# Fitting a nanobody to a hydrophobic patch ringed by charges

A site that mixes oily and charged side chains asks two things of a binder: it must cover the hydrophobic surface, and it must offer partners to the polar groups it takes away from water. The target here, identified only as a cytoplasmic protein, poses this problem to a nanobody (VHH).

Target sequence: MAGYIALLRGINVGKKNRIKMVDLKQLFVNMGFGEVQTYIQSGNVLFKSNEDEEPLRKKIELGFETAFGIEVSVVLRTAEELEWIIQDCPYTKEVVAEADLSSEGESLYVVLLIHAPSQEKIELLDTYTTESDEYRIEGRNVYLLFRHGIRNSRLADNLAKLGVPATVRNWKTINKLGMLAKDI

Starting nanobody: EVQLVESGGGVVQPGGSLRLSCAASGFDIEYLGMSWVRQAPGKGPEWVSAISSDGGNIYYADSVKGRFTISRDNSKNTLYLQMNSLRPEDTALYYCAKDHDYFVDQGLDISSQGTLVTVSS

Predicted starting complex, target first:
């Protein structure tokens, strides 16, 4: 069995219509997955399965919609892939620490896409980079570095133009998921 | 320059209706989640409704569900809130906000002036 992390988007919009993490955990248990563990309200679920990624993603998306009556986007990574994402980060700890200070918070994020974007979409995204907002693409993962936060970032505002289903997590969350994934 | 401009507020009797508009410039609402938020006098902000970036999911606070309808027109870059069966407790300053729903651990980006809705009799 492989260790997987499901990263969900769209499950807790605003402060009211939240899916309870206990119910989310139970859904994955009911689908037959082993060692199910949720992490924080943003919809991160660790589990084990023998199924291949694409059928597995579709199964989870269908199961979620059936159980909760809302559409969800699911991104999957194996524990091994997540470890690789952490190890291959193109930004040094020093660069990130400086960017955190100027952002007055988190500066480094990872976009997790279901597949690599086309070159045309990458070139479109380049038009939104600035001296303070940059990115590096590694296959189907995009590292984002914001030196002044995301609120007024044109790069952050235009990520959907990559044209591929995705979700984003901050670097603190990525590292915590990596640590948790080693225990499953 | 990024701007959100709300309009359509006013004074209305209980049971009446209003349609709010939020015109966006400097970014495309098609690629972001969008939310309506309200703030009653002397109270903190209250989330009202949201529409996801792909348009696949629409959400309402329990207090407005069944009475309010969120929608958008991407060709006009405009978000709407149809408010029916209005009650005095709906009196508030209403504003729209960008919702970077890709960034699931981020709050709403509130930077507009809003439009005032007063429900009184």
């Amino acid at each position: 069995m492989a260790g997987y992390i499901a990263l969900l988007r769209g499950i807790n919009v605003g402060k009211k219509n939240r899916i309870k993490m206990v119910d989310l955990k139970q859904l994955f248990v009911n689908m037959g997955f082993g060692e199910v563990q949720t992490y924080i309200q943003s919809g991160n679920v660790l589990f084990k399965s023998n199924e291949d990624e694409e059928p597995l993603r579709k199964k989870i998306e269908l199961g979620f919609e059936t159980a909760f009556g809302i559409e969800v986007s699911v991104v999957l990574r194996t524990a091994e892939e997540l470890e690789w994402i952490i190890q291959d980060c193109p930004y040094t700890k020093e660069v990130v620490a400086e960017a955190d200070l100027s952002s007055e918070g988190e500066s480094l994020y990872v976009v997790l896409l279901i597949h690599a974007p086309s070159q045309e979409k990458i070139e479109l995204l380049d038009t939104y980079t600035t001296e303070s907002d940059e990115y590096r693409i590694e296959g189907r993962n995009v590292y984002l570095l914001f030196r002044h936060g995301i609120r007024n970032s044109r790069l952050a505002d235009n990520l959907a133009k990559l044209g591929v289903p995705a979700t984003v997590r901050n670097w603190k969350t990525i590292n915590k998921l990596g640590m948790l994934a080693k225990d499953i | 320059e990024v701007q959100l401009v709300e309009s359509g507020g006013g004074v209305v009797q209980p049971g009446g209706s209003l349609r709010l508009s939020c015109a966006a410039s400097g970014f495309d609402i098609e690629y972001l989640g969008m939310s309506w938020v309200r703030q009653a006098p002397g109270k903190g902000p209250e989330w009202v409704s949201a529409i996801s970036s792909d348009g696949g999911n629409i959400y309402y606070a329990d207090s407005v569900k069944g009475r309010f309808t969120i929608s958008r027109d991407n060709s006009k870059n405009t978000l709407y809130l149809q408010m029916n069966s209005l009650r005095p407790e709906d009196t508030a300053l209403y504003y729209c906000a960008k919702d970077h729903d890709y960034f699931v651990d981020q709050g709403l980006d509130i930077s507009s002036q809003g439009t005032l809705v007063t429900v009184s009799s």

Every structure and effect on binding below comes from computation, not experiment. Numbering runs sequentially along each chain, without an antibody scheme.

At the start, the binder's third variable loop (CDR3) lays Y102 and F103 against a patch that includes target L159 and V168. Nearby, binder D28 and K98 form salt bridges with target K161 and D157, respectively. Each round changes the parent sequence, meaning the best nanobody so far.

## Round 1: L32Y+D105E

The binder carrying L32Y+D105E is predicted to underperform the parent sequence. In the parent, L32 rests against target D157, while D105 only grazes target N170 and T173. The variant cannot be placed reliably on the target, and neither change can be blamed alone.

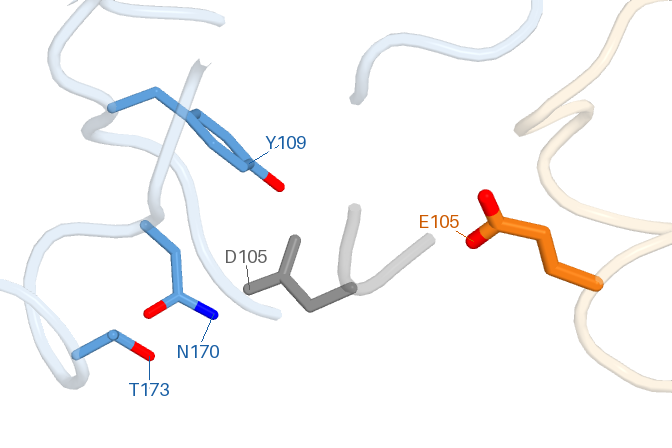
D105E overlaid on the parent's pose near target Y109, N170 and T173, with the old side chain gray, the new one orange and target residues blue. Only one of the repeated predictions is pictured each time, with dashes for its possible hydrogen bonds; only those that persist from model to model count as bonds in the text.

## Round 2: S53E

Per the model, binding after S53E moves sharply downward. Binder S53 lies just within reach of target R9, so a glutamate might seem a natural partner for that arginine. No dependable pose emerges, however, and the contacts leave the loss unexplained.

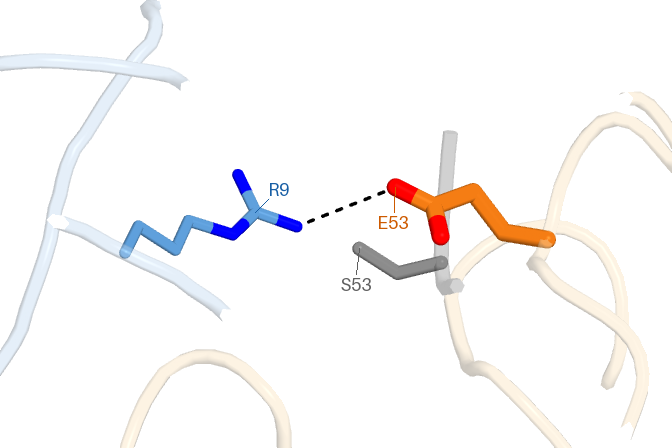
S53E beside target R9.

## Round 3: Y59T

Y59T, placed in the parent sequence, shifts predicted binding unfavorably. The tyrosine hydrogen-bonds to the backbone of target G10 and leans on target V13 and I70. Threonine keeps a hydroxyl but is probably too short to do the same, though its placement is uncertain.

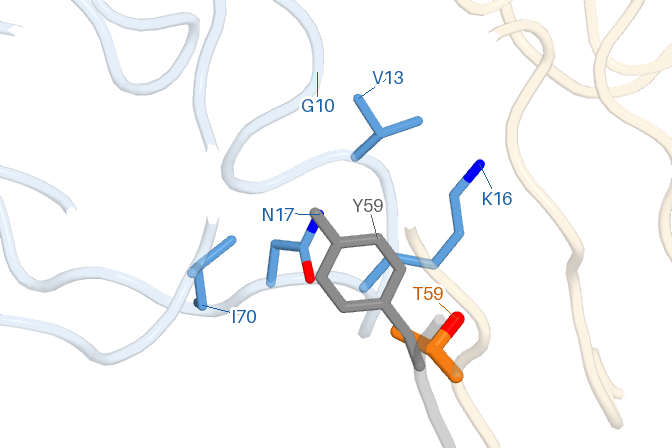
Y59T with target G10, V13 and I70.

## Round 4: Q106W

With Q106W, the binder falls far short of the parent in predicted binding. Q106 hydrogen-bonds to target Y109 and contacts target I150. The variant has no trustworthy pose, but a bulky indole may be more than this space accepts.

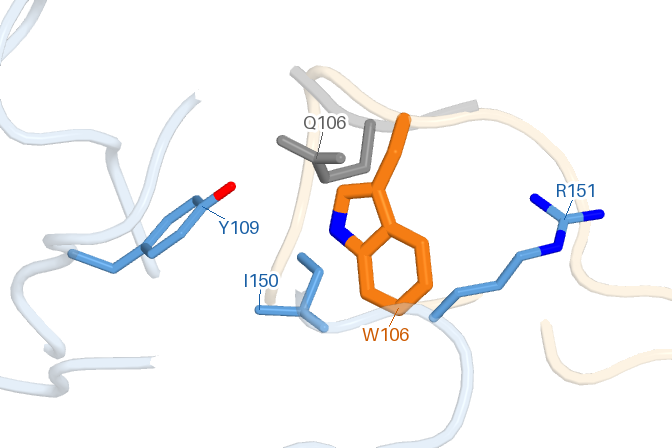
Q106W near target Y109, I150 and R151.

## Round 5: Y102F+D105N

Modelled binding after Y102F+D105N drops steeply. Binder Y102 sits against target R9, L159, A160 and V168, and shares a backbone hydrogen bond with V168. The changes remove its hydroxyl and the charge at binder position 105. Without a reliable structure or separate variants, their costs cannot be told apart.

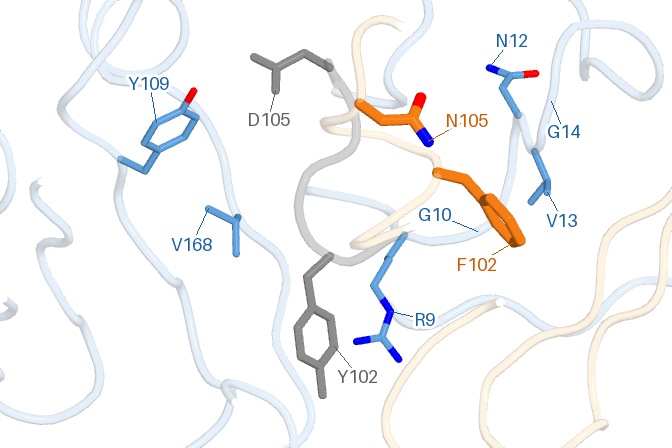
Y102F+D105N overlaid on the parent's pose, with target R9, V13, Y109 and V168.

## Round 6: Y102M+Q106I

Placed in the parent, Y102M+Q106I shifts predicted binding strongly for the better, giving a new parent sequence. M102 keeps the backbone hydrogen bond to target V168 and the packing against R9, L159 and V168, while trading A160 for A166. I106 gives up the hydrogen bond to target Y109 but stays against I150. Elsewhere, binder D101 gains a salt bridge with target R9, and binder Y59 loses touch with target I70.

Flexible methionine may follow the patch better than a rigid ring, and isoleucine plausibly suits its hydrophobic neighbor. The gain belongs to the pair, since neither is tested alone.

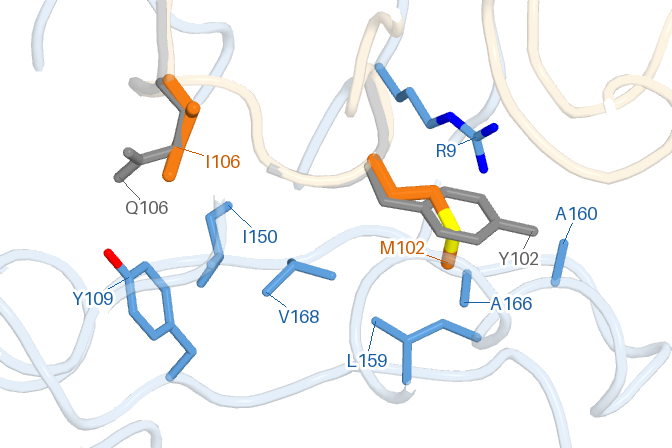
Y102M+Q106I among target R9, Y109, I150, L159, A166 and V168.

## Round 7: L32I

The binder carrying L32I roughly matches the parent in predicted binding. Both isomers rest against target D157, suggesting that the position of the branch matters little here. The parent keeps leucine.

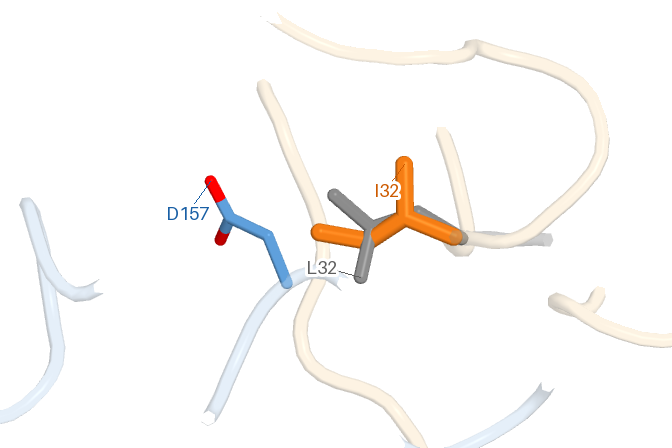
L32I beside target D157.

## Round 8: S53K

Computed binding after S53K moves far downward. In the current parent, S53 hydrogen-bonds to target R9, whereas lysine puts a positive charge beside that arginine. Other contacts shift too: binder V2 reaches target N152 and R154, while binder L32 leaves target D157. Repulsion probably contributes, but glutamate also fares badly here, so small size may be the shared requirement.

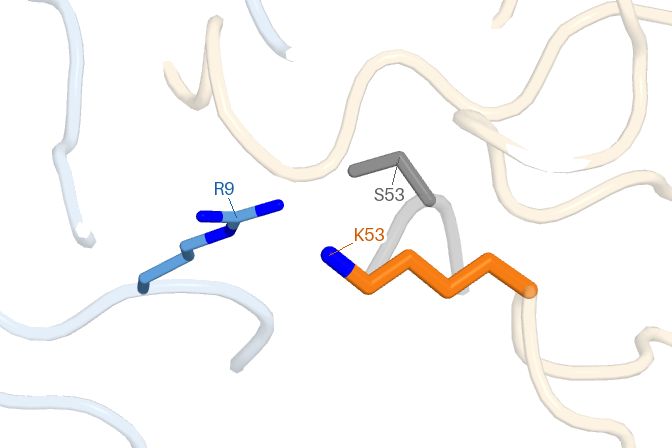
S53K beside target R9.

## Round 9: M102L+V104P

Introducing M102L+V104P shifts predicted binding very unfavorably. L102 retains the backbone hydrogen bond and the contact with target R9, but no longer packs against target L159, A166 or V168. P104, like valine, touches target S42 and R169. New contacts elsewhere, including a salt bridge from binder D99 to target K16, do not make up the difference. Lost hydrophobic packing is a plausible cause, though proline may contribute.

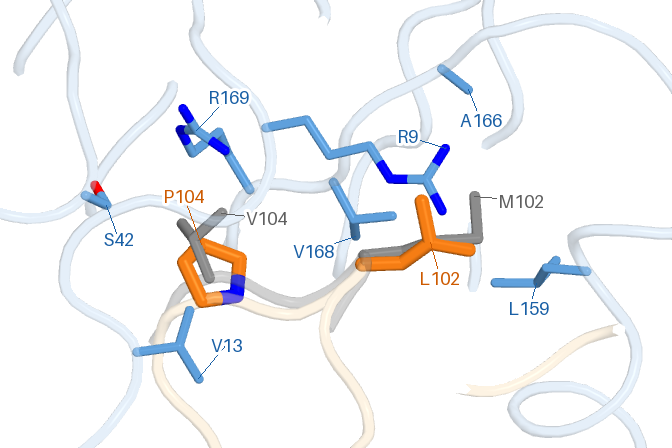
M102L+V104P with target R9, S42, L159, A166, V168 and R169.

## Round 10: N57E+M102W

Carrying N57E+M102W, the binder is expected to underperform the parent by a wide margin. Binder N57 lies against target E71, so glutamate could bring two negative charges together. Tryptophan could also crowd the space that M102 fills. Both ideas remain guesses, because the variant finds no convincing pose.

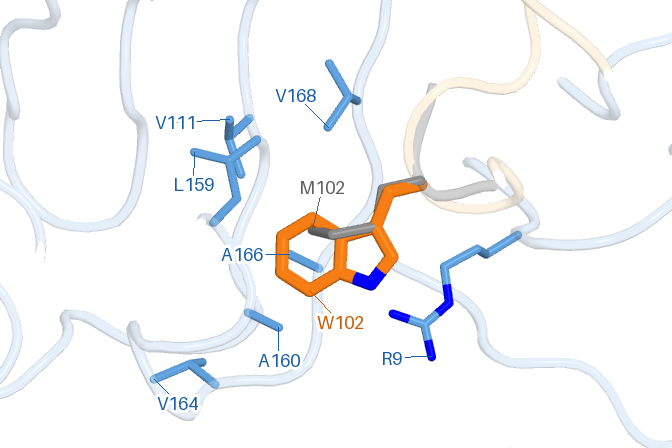
M102W among target R9, L159, A160, A166 and V168.

## Round 11: F103M

Per the model, binding after F103M falls sharply. F103 nestles among target Y109, L144, F146, I150, A156, L159 and V168. The variant's placement is unresolved, but methionine probably cannot fill this pocket as a broad, flat ring does.

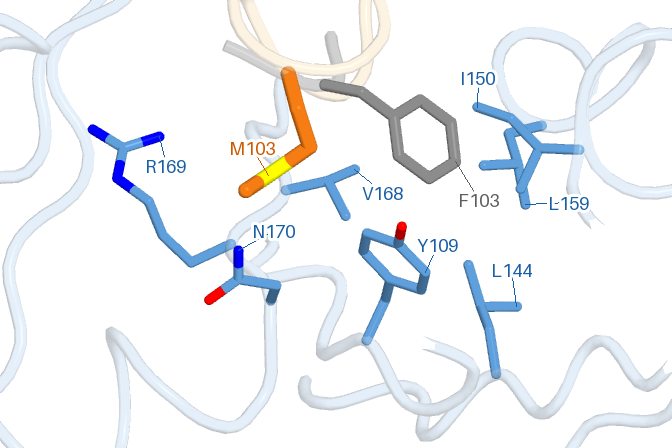
F103M overlaid on the parent's pose, with target Y109, L144, I150, L159 and V168.

## Round 12: D105E

D105E, placed in the parent sequence, shifts predicted binding favorably and is carried forward. Here the aspartate already hydrogen-bonds to target N170. Glutamate, one methylene longer, bonds to N170, its backbone and T173, and lies along target R169 and N170. Binder V104 also gains contact with target R9.

Extra reach at the same charge likely explains the gain. This casts suspicion on L32Y in round 1, although the parent there is different.

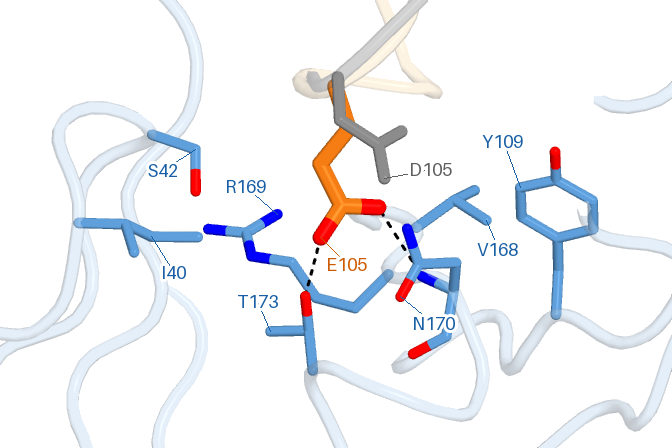
D105E near target R169, N170 and T173.

## Round 13: V104P

The binder with V104P alone underperforms the parent in modelled binding. Valine contacts target R9 and R169, and proline exchanges both for target S42. Proline also restricts the backbone, which may disturb the loop's fit.

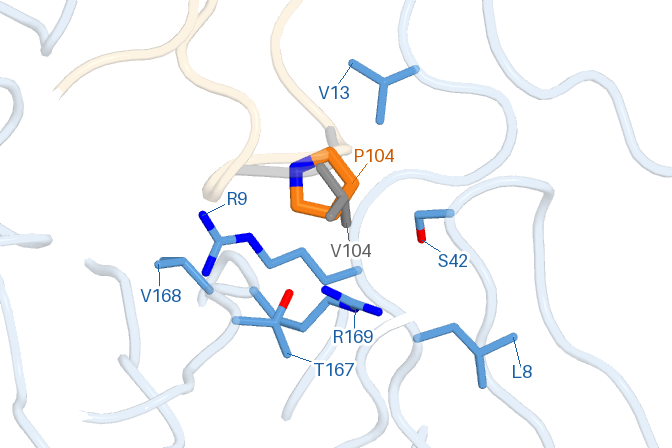
V104P with target R9, S42 and R169.

## Round 14: E105T

Predicted binding after E105T moves steeply downward. No pose is reliable, but short, neutral threonine is unlikely to reproduce glutamate's hydrogen bonds to target N170 and T173. Reach, charge or both may matter.

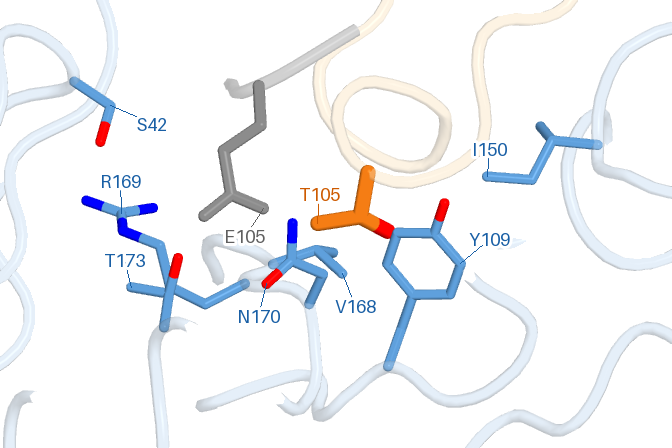
E105T overlaid on the parent's pose near target R169, N170 and T173.

## Round 15: D101E+M102I

In the parent sequence, D101E+M102I shifts computed binding unfavorably. E101 merely brushes target R9, where D101 forms a salt bridge, and binder S53 loses its hydrogen bond to that arginine. I102 keeps its backbone bond and packing with target V168 but loses R9, L159, A160 and A166. Added contacts, such as binder F27 against target D157, apparently do not compensate. Either change could be responsible.

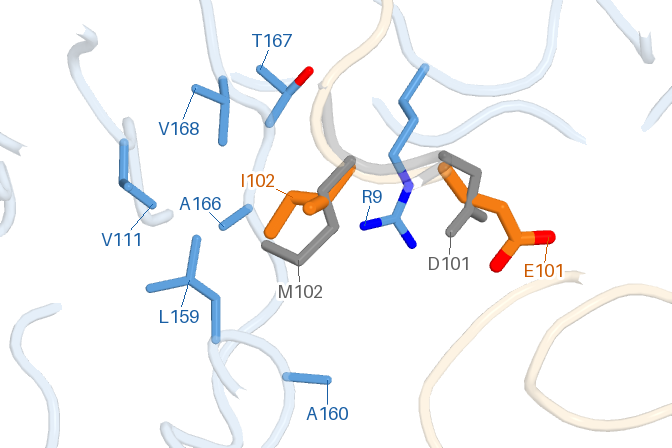
D101E+M102I with target R9, L159, A160, A166 and V168.

## The resulting design

The best design is the one from round 12, carrying Y102M+D105E+Q106I. It is predicted to bind far better than the starting nanobody, with moderate confidence in the modelled interface.

Final sequence: EVQLVESGGGVVQPGGSLRLSCAASGFDIEYLGMSWVRQAPGKGPEWVSAISSDGGNIYYADSVKGRFTISRDNSKNTLYLQMNSLRPEDTALYYCAKDHDMFVEIGLDISSQGTLVTVSS

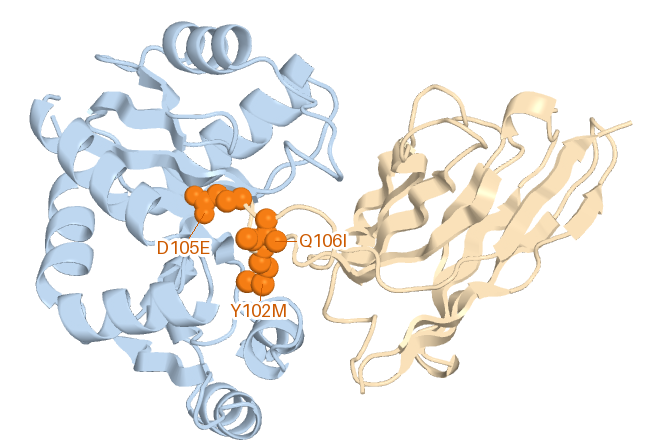
The whole final complex, with the target pale blue, the binder pale orange and the side chains from Y102M+D105E+Q106I as orange spheres.

## What this target wants

The predictions favor a hydrophobic center built on CDR3. Binder F103 supplies an aromatic ring for the pocket, while M102 spreads across target L159, A166 and V168 and bonds to the V168 backbone. Methionine is favored together with binder I106, which rests on target I150. Valine suits position 104, and a long acidic side chain at 105 reaches target N170 and T173.

Around this center, the favored design pairs opposite charges: binder D54 and D101 with target R9, binder D28 with target K161, binder K98 with target D157, and binder D109 with target R151. None of these pairs is tested in isolation. The predictions also favor keeping a small serine at binder position 53 and tyrosine at 59, while 32 accepts leucine or isoleucine.

They argue against long charged residues at 53, threonine at 59 or 105, methionine at 103, proline at 104 and tryptophan at 106. Phenylalanine, leucine, isoleucine and tryptophan at 102 all appear in poorer designs, but always alongside a second change, so the case against them is less certain.